A tryptophan on one of the target's helices lies in the middle of this binding site, with a phenylalanine next door, a set of strands to one side and a loop of small residues nearby. The target is Mediator of RNA polymerase II transcription subunit 18 from Coccomyxa, or possibly one domain of it, and the binder is a 74-residue miniprotein. Every structure and outcome here is computed, with no measurement behind it.

Target sequence: MECKASGVLDTTKDESALTSLQERLSCISGEHLAPFKQLEILLLGPSYTSNTKGPELRLVQQLKEPDTAQHKKGSSAWKVRHEGMPLRGKGAADLPATVRVVAESSCSGADIIGFWAALGFQRRYSMVKEGFCVSCYLDDHFVHVAVVRVCKEGTGGAAGEQVAPGCWLVEATTAATEGQHAAAAGAIGKLAELLEPLVVLQKQ

Starting binder: MTVEELLKKVGYKIDENGEIVAIDPNKDEYKNYYIGQLSIALKLKSQGLISEEIIKKAKKLVEENKDEIEEYAK

This is the structural model for those sequences.
Amino acid sequence: MECKASGVLDTTKDESALTSLQERLSCISGEHLAPFKQLEILLLGPSYTSNTKGPELRLVQQLKEPDTAQHKKGSSAWKVRHEGMPLRGKGAADLPATVRVVAESSCSGADIIGFWAALGFQRRYSMVKEGFCVSCYLDDHFVHVAVVRVCKEGTGGAAGEQVAPGCWLVEATTAATEGQHAAAAGAIGKLAELLEPLVVLQKQ
Amino acid sequence: MTVEELLKKVGYKIDENGEIVAIDPNKDEYKNYYIGQLSIALKLKSQGLISEEIIKKAKKLVEENKDEIEEYAK
């Protein structure tokens, strides 16, 4: 399972807001922020029934250099990822983060899109998320924080035009087993408290 | 050879939930491109999100690329 909350940092009114967030995250984590660059491609599968939208898949590639040992027999490493529906009900509504079942497989290869295209999946959009990240240890959970600008995909997977210039997306995520997801969501809630008023993290 | 026989040859099996898992869980690194994607296709099928026809096509793609899959496992 995965817990997530996100917010937007608007730097058009306060140019120092990004630096302030970076300093706060460094203080919380006790670590330097690392570069973060990721290509994400959304695919939509064929509808199983005529009245329903087909499944969504996310193809995710880390765009850091150099690639790690995962590059042993192919090009870049990829993740094929399906995000399930958010948990619903009274117990989930009170959580400070959205909780989802996530299916993910890490693989190495050259033409990940071609496999799914042959199965009838269609590319809907792609984006490059670029910025920085850090892991914060809070309440016995590691909360991964990414602060990114979202760009259209450019030539060869490079970052193209920014979608919302001057705005940064702040994404906080943590993994949890079933039964520990409420505590993991609580750790994201603690991070949200520590980041106010710089950014407001909300569940999706 | 069947997809199941190929999977076993390269260190994987299909578990009771219909998911591809490593026979040795301590050795599960990045999967070959085709195996990793078949793994997700099987997960979607088990959730009722894609049809058996799509799974048959996915298995055919895996069979057609067995040499690459076996080479990767070396």
């Amino acid at each position: 399972m995965e817990c997530k909350a996100s917010g937007v940092l608007d730097t058009t009114k306060d140019e120092s807001a990004l630096t302030s967030l970076q300093e706060r995250l460094s203080c919380i984590s006790g670590e330097h922020l690392a570069p973060f660059k990721q290509l994400e491609i959304l695919l939509l599968g064929p509808s199983y029934t005529s009245n329903t939208k087909g499944p969504e898949l996310r193809l995710v590639q880390q765009l850091k250099e150099p690639d790690t040992a995962q590059h042993k027999k192919g090009s870049s490493a990829w993740k094929v990822r399906h995000e399930g529906m958010p948990l619903r009900g009274k117990g989930a509504a009170d959580l400070p983060a959205t909780v989802r079942v996530v299916a993910e497989s890490s693989c190495s290869g050259a033409d990940i899109i071609g496999f799914w295209a042959a199965l009838g999946f269609q590319r809907r959009y792609s984006m490059v998320k670029e910025g920085f990240c850090v892991s914060c240890y809070l309440d016995d959970h590691f909360v991964h924080v990414a602060v990114v600008r979202v760009c259209k995909e450019g030539t060869g997977g490079a970052a193209g035009e920014q979608v919302a210039p001057g705005c940064w997306l702040v994404e906080a995520t943590t993994a949890a087993t079933e039964g520990q997801h409420a505590a993991a969501a609580g750790a994201i809630g603690k991070l949200a408290e520590l980041l106010e008023p710089l950014v407001v993290l909300q569940k999706q | 050879m069947t997809v199941e026989e190929l999977l076993k040859k390269v260190g994987y099996k299909i578990d009771e939930n219909g998911e591809i898992v490593a026979i040795d869980p301590n050795k599960d690194e990045y999967k070959n491109y085709y195996i990793g994607q078949l793994s997700i296709a099987l997960k979607l099928k088990s959730q009722g999100l894609i049809s058996e026809e799509i799974i048959k096509k996915a298995k055919k793609l895996v069979e057609e690329n067995k040499d690459e899959i076996e080479e990767y496992a070396k």

That tryptophan is Trp116. In the starting model, the binder's second helix lays Gln37, Ile40 and Ala41 against it. The third helix reaches the target's Phe115 and Leu119, while a binder loop around positions 30 to 34 runs alongside target residues Ser106 to Ile112. Each mutant is made from the best design so far and compared with it.

E29S leaves predicted binding about the same. The binder's Glu29 is a loop residue with no steady hold on the target, and serine only grazes the target's Ser106. With little to lose or gain, the starting design stays.

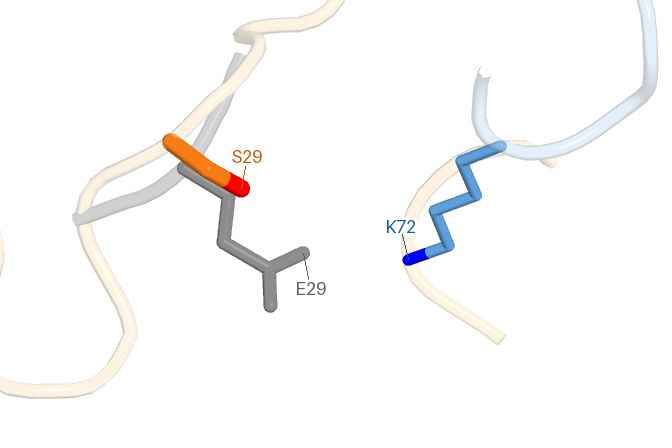
E29S near the target's Lys72, with the old side chain gray, the new one orange and target residues blue. Dashes in these pictures mark polar contacts in a single prediction; the description keeps to bonds found in a majority of the models.

With I23L and Y30D together, the modelled interaction gets stronger. Loop position 23 has no lasting target contact as either residue. The binder's Tyr30 lay against the target's Gln70, Ala77, Ser106 and Cys107, and aspartate gives all of that up. A backbone hydrogen bond from binder Tyr33 to target Ser108 goes too. The contacts don't explain the gain, and neither change can claim it alone, but both are carried forward.

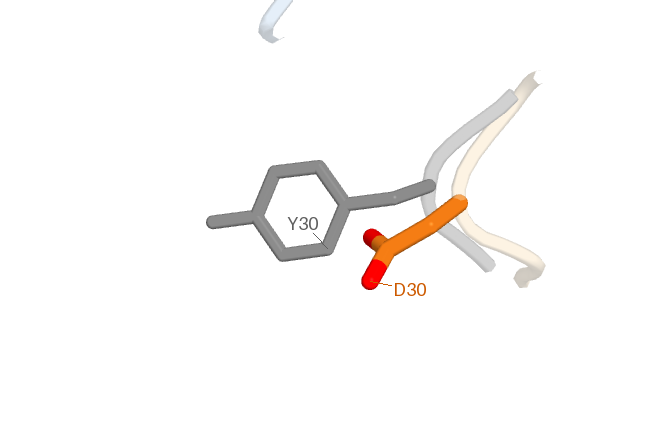
Y30D, with the old binder laid onto the new pose and no target residue close enough to draw.

The Q37E mutant is predicted to bind better. On the second helix, Gln37 touched the target's Val80, Ile112, Phe115 and Trp116 and hydrogen-bonded to the tryptophan. Glutamate loses that bond, keeps both aromatic neighbours and adds Cys107. The binder's loop also adjusts: Tyr33 gives up its bonds to the backbone of target Asp111 and Ile112, while Tyr33 and Tyr34 both bond to target Ser108. Glutamate has nearly the shape of glutamine, so the benefit may come from its charge or from the resettled loop. Glu37 joins the best design so far.

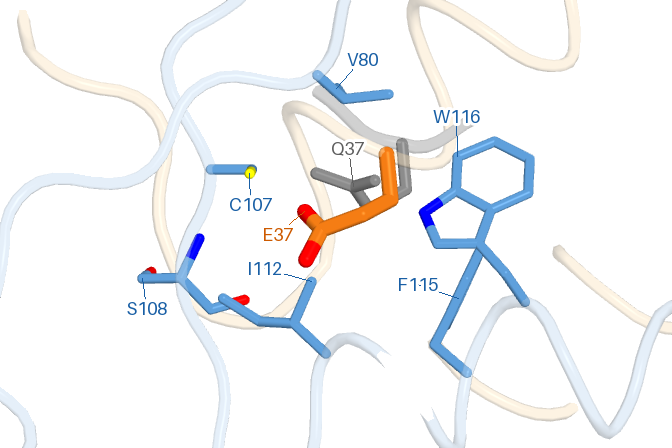
Q37E among the target's Val80, Cys107, Ser108, Ile112, Phe115 and Trp116.

Combining E37V with I40Q makes the modelled interaction much weaker. The binder's Ile40 had sat between the target's Trp116 and strand residues Val80, Ala103, Glu104 and Ser105. Now the pose shifts, and both new side chains are left with just the target's Phe115. A polar amide probably suits that largely greasy patch poorly, and valine is short and awkward in a helix, though their effects can't be separated. The pair is dropped.

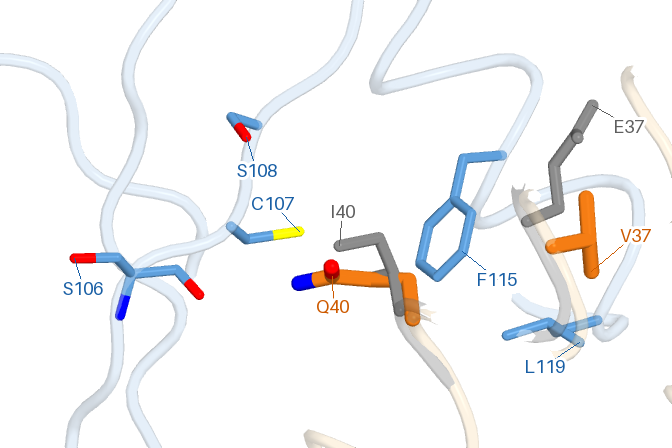
E37V and I40Q near the target's Cys107, Ser108, Phe115 and Leu119, with the old binder laid onto the new pose.

E37A plus I40L is predicted to bind far worse. Leucine keeps most of Ile40's partners, trading the target's Ser105 for Leu57. Alanine still touches the target's Phe115 and Trp116 but falls short of Cys107, and the binder's Tyr34 loses its hold on target Ser108 and Gly109. The contacts point toward the shortened side chain at 37, although this mutant alone cannot settle it. Neither change is kept.

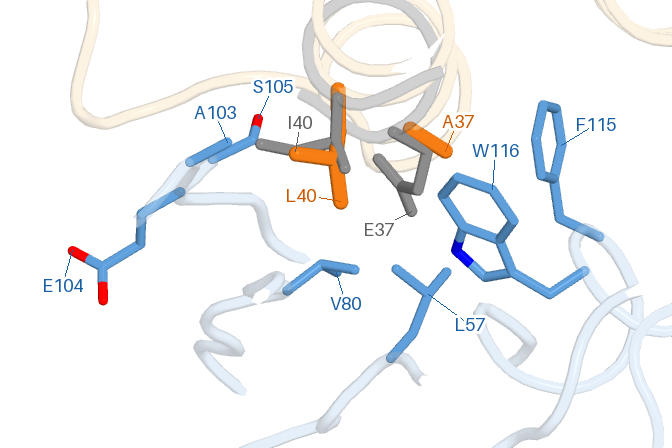
E37A and I40L beside the target's Leu57, Val80, Ala103, Phe115 and Trp116.

When Y34K comes with E37L, predicted binding is far worse, and the model cannot place the binder with any certainty. The binder's Tyr34 had covered the target's Ser108, Gly109, Asp111 and Phe115, with Glu37 also against Phe115. Replacing both may remove too much support from that part of the site, but there are no dependable new contacts to read. The best design so far stands.

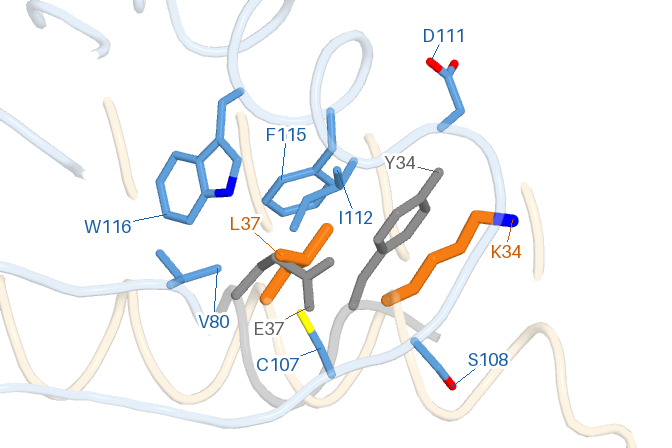
Y34K and E37L with the target's Cys107, Ser108, Asp111, Phe115 and Trp116.

E37A paired with A41V weakens the modelled interaction. Valine, on the binder's second helix, touches the target's Trp116 just as Ala41 did and finds no further partner. Ala37 again misses the target's Cys107, and the binder's Tyr34 again lets go of target Ser108 and Gly109. The repeated pattern casts suspicion on E37A, and this pair is set aside.

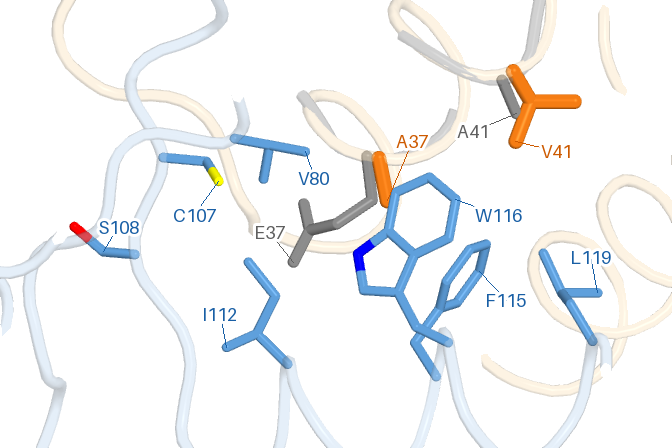
E37A and A41V near the target's Cys107, Phe115, Trp116 and Leu119.

For Y34L with L49K, the prediction is much worse binding. Of the binder Tyr34's partners, leucine keeps only the target's Phe115, losing the contacts and hydrogen bonds along Ser108, Gly109 and Asp111. In the loop after the binder's second helix, Leu49 rested on the target's Pro55, whereas lysine merely brushes Pro55 and His82. Each change loosens a different part of the interface, so either could be responsible. Both are discarded.

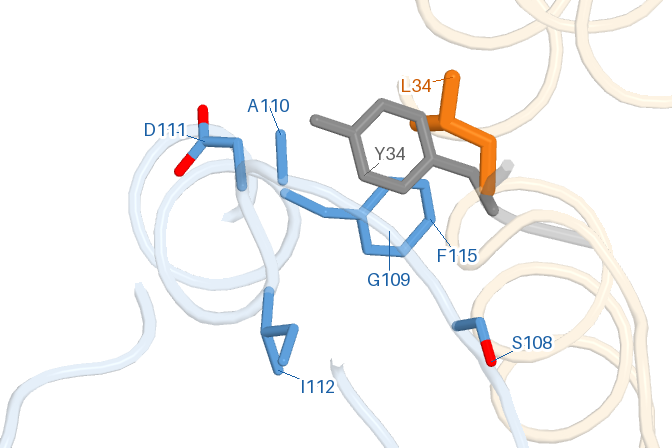
Y34L beside the target's Ser108 to Ile112 stretch and Phe115.

G36L and I40V together leave the modelled interaction far weaker, with no trustworthy placement of the binder. The binder's Gly36 sat just within reach of the target's Val80, Ser105 and Ser106, where a leucine may simply not fit. Valine at 40 also offers less surface to the target's strands and Trp116. Both explanations are guesses, and the design keeps Gly36 and Ile40.

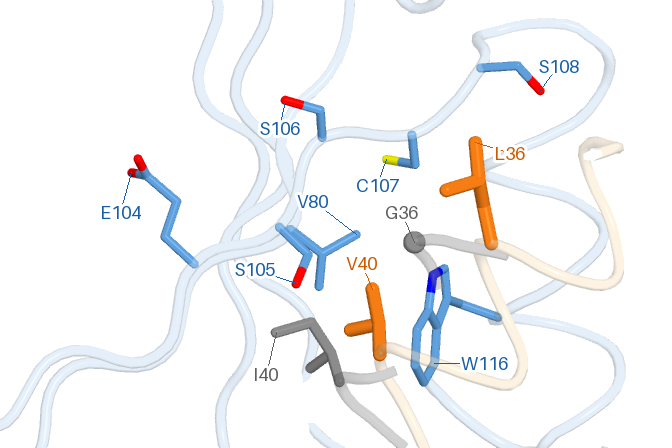
G36L and I40V with the target's Val80, Glu104 to Ser108 and Trp116.

On its own, I40L makes no real difference to predicted binding. Leucine holds the target's Val80, Ala103, Glu104 and Trp116. It loses Ser105, which instead hydrogen-bonds to the backbone of the binder's Gly36. A hydrophobic side chain of the same size seems to serve equally well, which suggests that E37A drove the earlier loss in the E37A and I40L pair. The best design so far is unchanged.

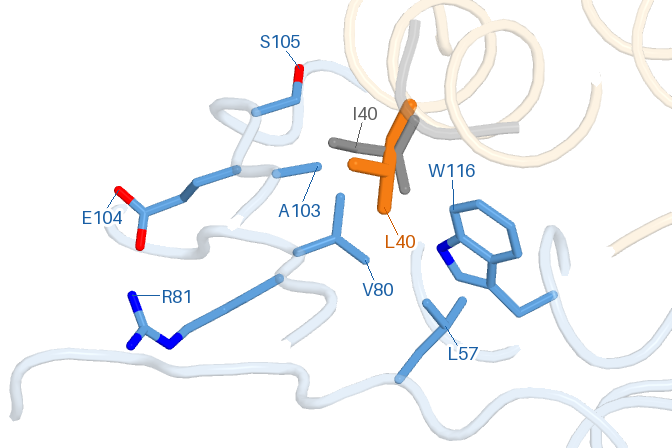
I40L among the target's Leu57, Val80, Arg81, Ala103 to Ser105 and Trp116.

I40M with I54Q strengthens the modelled interaction. Long, flexible methionine keeps the target's Val80, Ala103, Glu104 and Trp116 and exchanges Ser105 for Arg81. On the third helix, Ile54 had leaned on the target's Pro46 and Leu119. Glutamine stays against Leu119 and hydrogen-bonds to its backbone and to the target's Tyr48, satisfying polar groups as isoleucine cannot.

The binder's loop rearranges too. Asp30 now meets target Ala77 and bonds backbone to backbone with Ser108, and Asn32 bonds to the backbone of target Ser106, while Tyr33 and Tyr34 release their bonds to Ser108. The gain belongs to the pair, and both changes are carried forward.

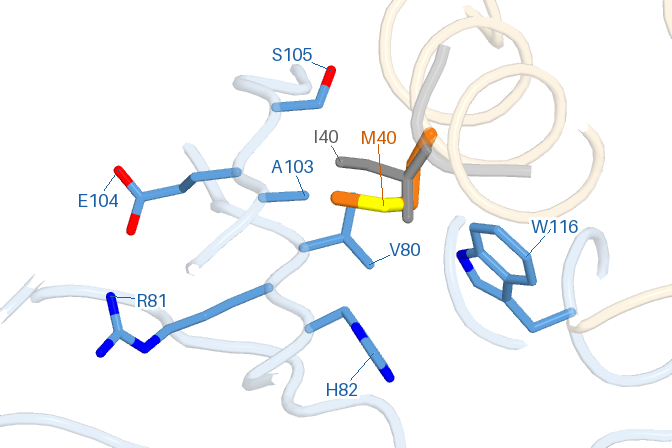
I40M among the target's Val80, Arg81, His82, Ala103 to Ser105 and Trp116.

Putting S39Y and Q54F together gives a mutant predicted to bind much worse. Phenylalanine at 54 touches the target's Pro46 but cannot make glutamine's hydrogen bonds to Tyr48 and Leu119. Tyrosine at 39, on the second helix, only skims the target's Ser105, as serine did. The loop contacts just gained by the binder's Asp30 and Asn32 also vanish. With several possible causes for the loss, neither change is adopted.

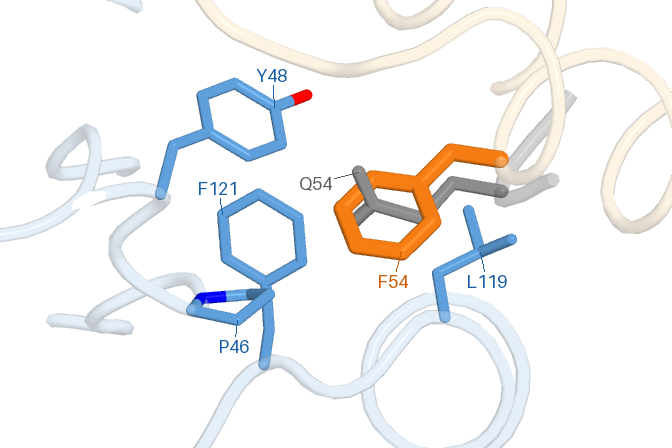
Q54F beside the target's Pro46, Tyr48, Leu119 and Phe121.

The modelled interaction gets much weaker with E37K and L61F. Lysine reverses the charge at 37, and although it bonds to the backbone of the target's Ala110, it no longer touches Trp116. On the third helix, Leu61 lay against the target's Phe115 and Ala118, and the bulkier phenylalanine leaves Ala118 for Asp111 and Gly114. The same Asp30 and Asn32 contacts disappear from the binder's loop. The new contacts apparently fail to make up for the old, so Glu37 and Leu61 stay.

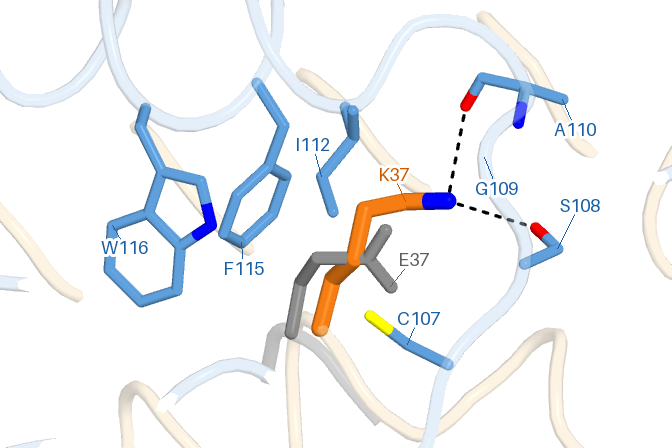
E37K with the target's Cys107 to Ala110, Ile112, Phe115 and Trp116.

S39A alone is predicted to bind far worse. Only a hydroxyl is removed, and both serine and alanine make just glancing contact with the target's Ser105. Further away, the binder's Asp30 and Asn32 lose their links to target Ala77, Ser108 and Ser106, while its Tyr34 and Glu37 find other backbone bonds. The local contact doesn't account for so large an effect. Ser39 is retained.

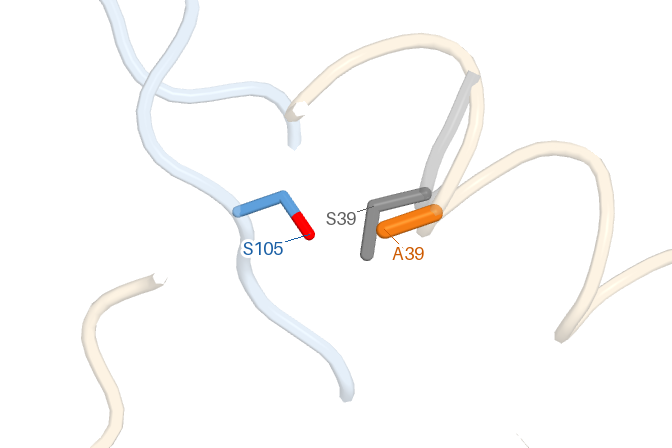
S39A next to the target's Ser105.

S39Y by itself also weakens the modelled interaction sharply and is rejected. The ring gains nothing beyond the faint touch on the target's Ser105, and the binder's Asp30 and Asn32 lose the same links. Since smaller and larger residues both fare badly, serine may help position the binder indirectly. This change is also enough to explain the loss in the S39Y and Q54F pair, leaving the effect of Q54F unknown.

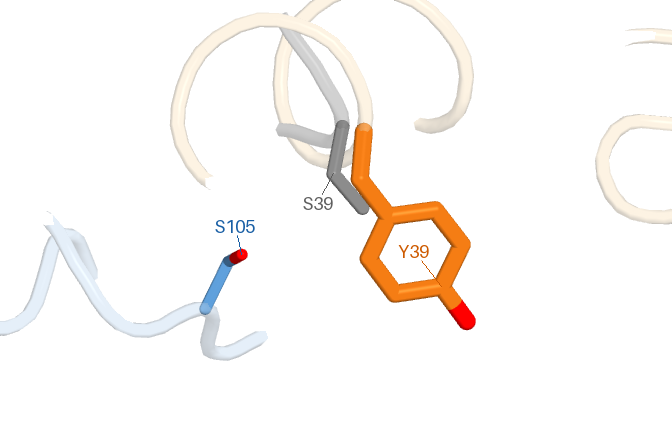
S39Y next to the target's Ser105.

D30E with L61M is predicted to bind worse. Glutamate at 30 gives up the target's Ala77 and the backbone bond to Ser108 for a slight brush with Lys72, and the binder's Asn32 loses its bond to target Ser106. Methionine at 61 keeps the target's Phe115 but not Ala118. Both substitutions look conservative, yet each sheds a contact, perhaps because exact length and shape matter here. Neither is kept.

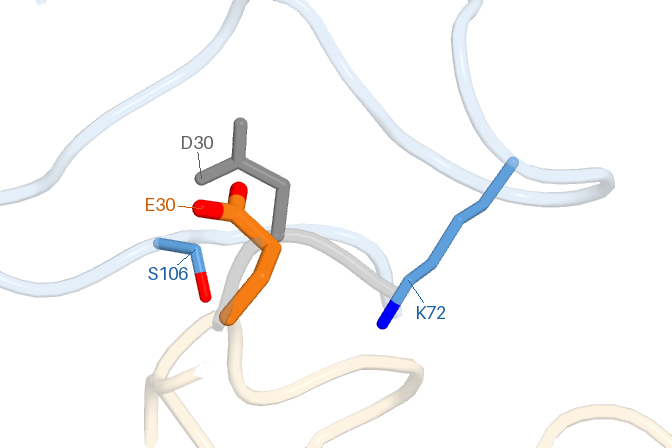
D30E near the target's Lys72 and Ser106, with the old binder laid onto the new pose.

N32D and L61D make predicted binding far worse, and no reliable pose emerges. The binder's Asn32 had hydrogen-bonded to the target's Ser106 and Ser108, and an aspartate side chain cannot donate a bond to a backbone carbonyl. Aspartate at 61 would put a charge where leucine met the target's nonpolar Phe115 and Ala118. Either could plausibly do the damage, and both are left out.

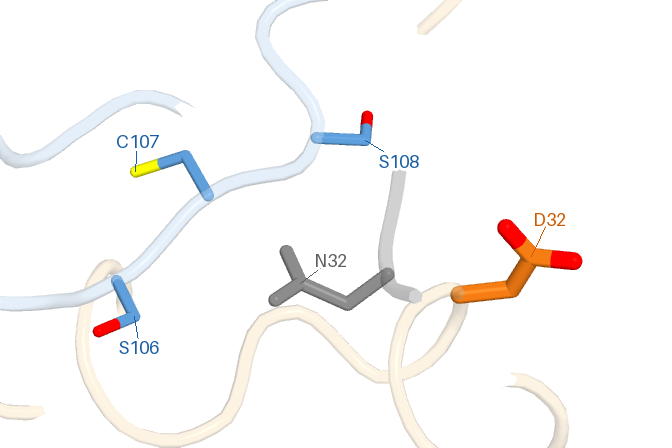
N32D by the target's Ser106, Cys107 and Ser108, with the mutant laid onto the earlier design's pose.

The best design overall carries I23L, Y30D, Q37E, I40M and I54Q. It is predicted to bind far better than the starting binder, and its modelled interface is a confident one.

Final binder: MTVEELLKKVGYKIDENGEIVALDPNKDEDKNYYIGELSMALKLKSQGLISEEQIKKAKKLVEENKDEIEEYAK

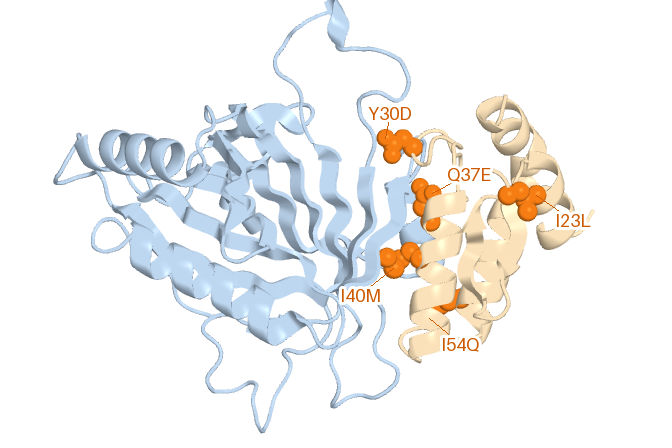
The whole final complex, with the target pale blue, the binder pale orange and side chains that differ from the start as orange spheres.

The predictions favor a binder whose second helix covers the target's Trp116 and the neighbouring strands. Binder position 37 does best as glutamate, reaching target Cys107, Ile112, Phe115 and Trp116. Position 40 suits a sizeable hydrophobic residue, with isoleucine and leucine about equal and methionine in the best design. Around them, the models favor keeping Ser39 and the small Gly36 and Ala41, though only the serine was tested alone.

Further out, the favored binder has nonpolar leucines at 44, 49 and 61 against the target's Leu57, Pro55 and Phe115 respectively, and a glutamine at 54 that hydrogen-bonds to target Tyr48 and the Leu119 backbone. Its loop uses Asp30 and Asn32 to bond along the target's Ser106 to Ser108, with Tyr34 spanning target Asp111 and Phe115.

The clearest things to avoid, on these predictions, are alanine or tyrosine at binder position 39 and alanine at 37. Evidence from paired changes also argues against valine, leucine or lysine at 37, bulk at 36, a polar or shorter residue at 40, charge at 49 or 61, and giving up the aromatic ring at 34.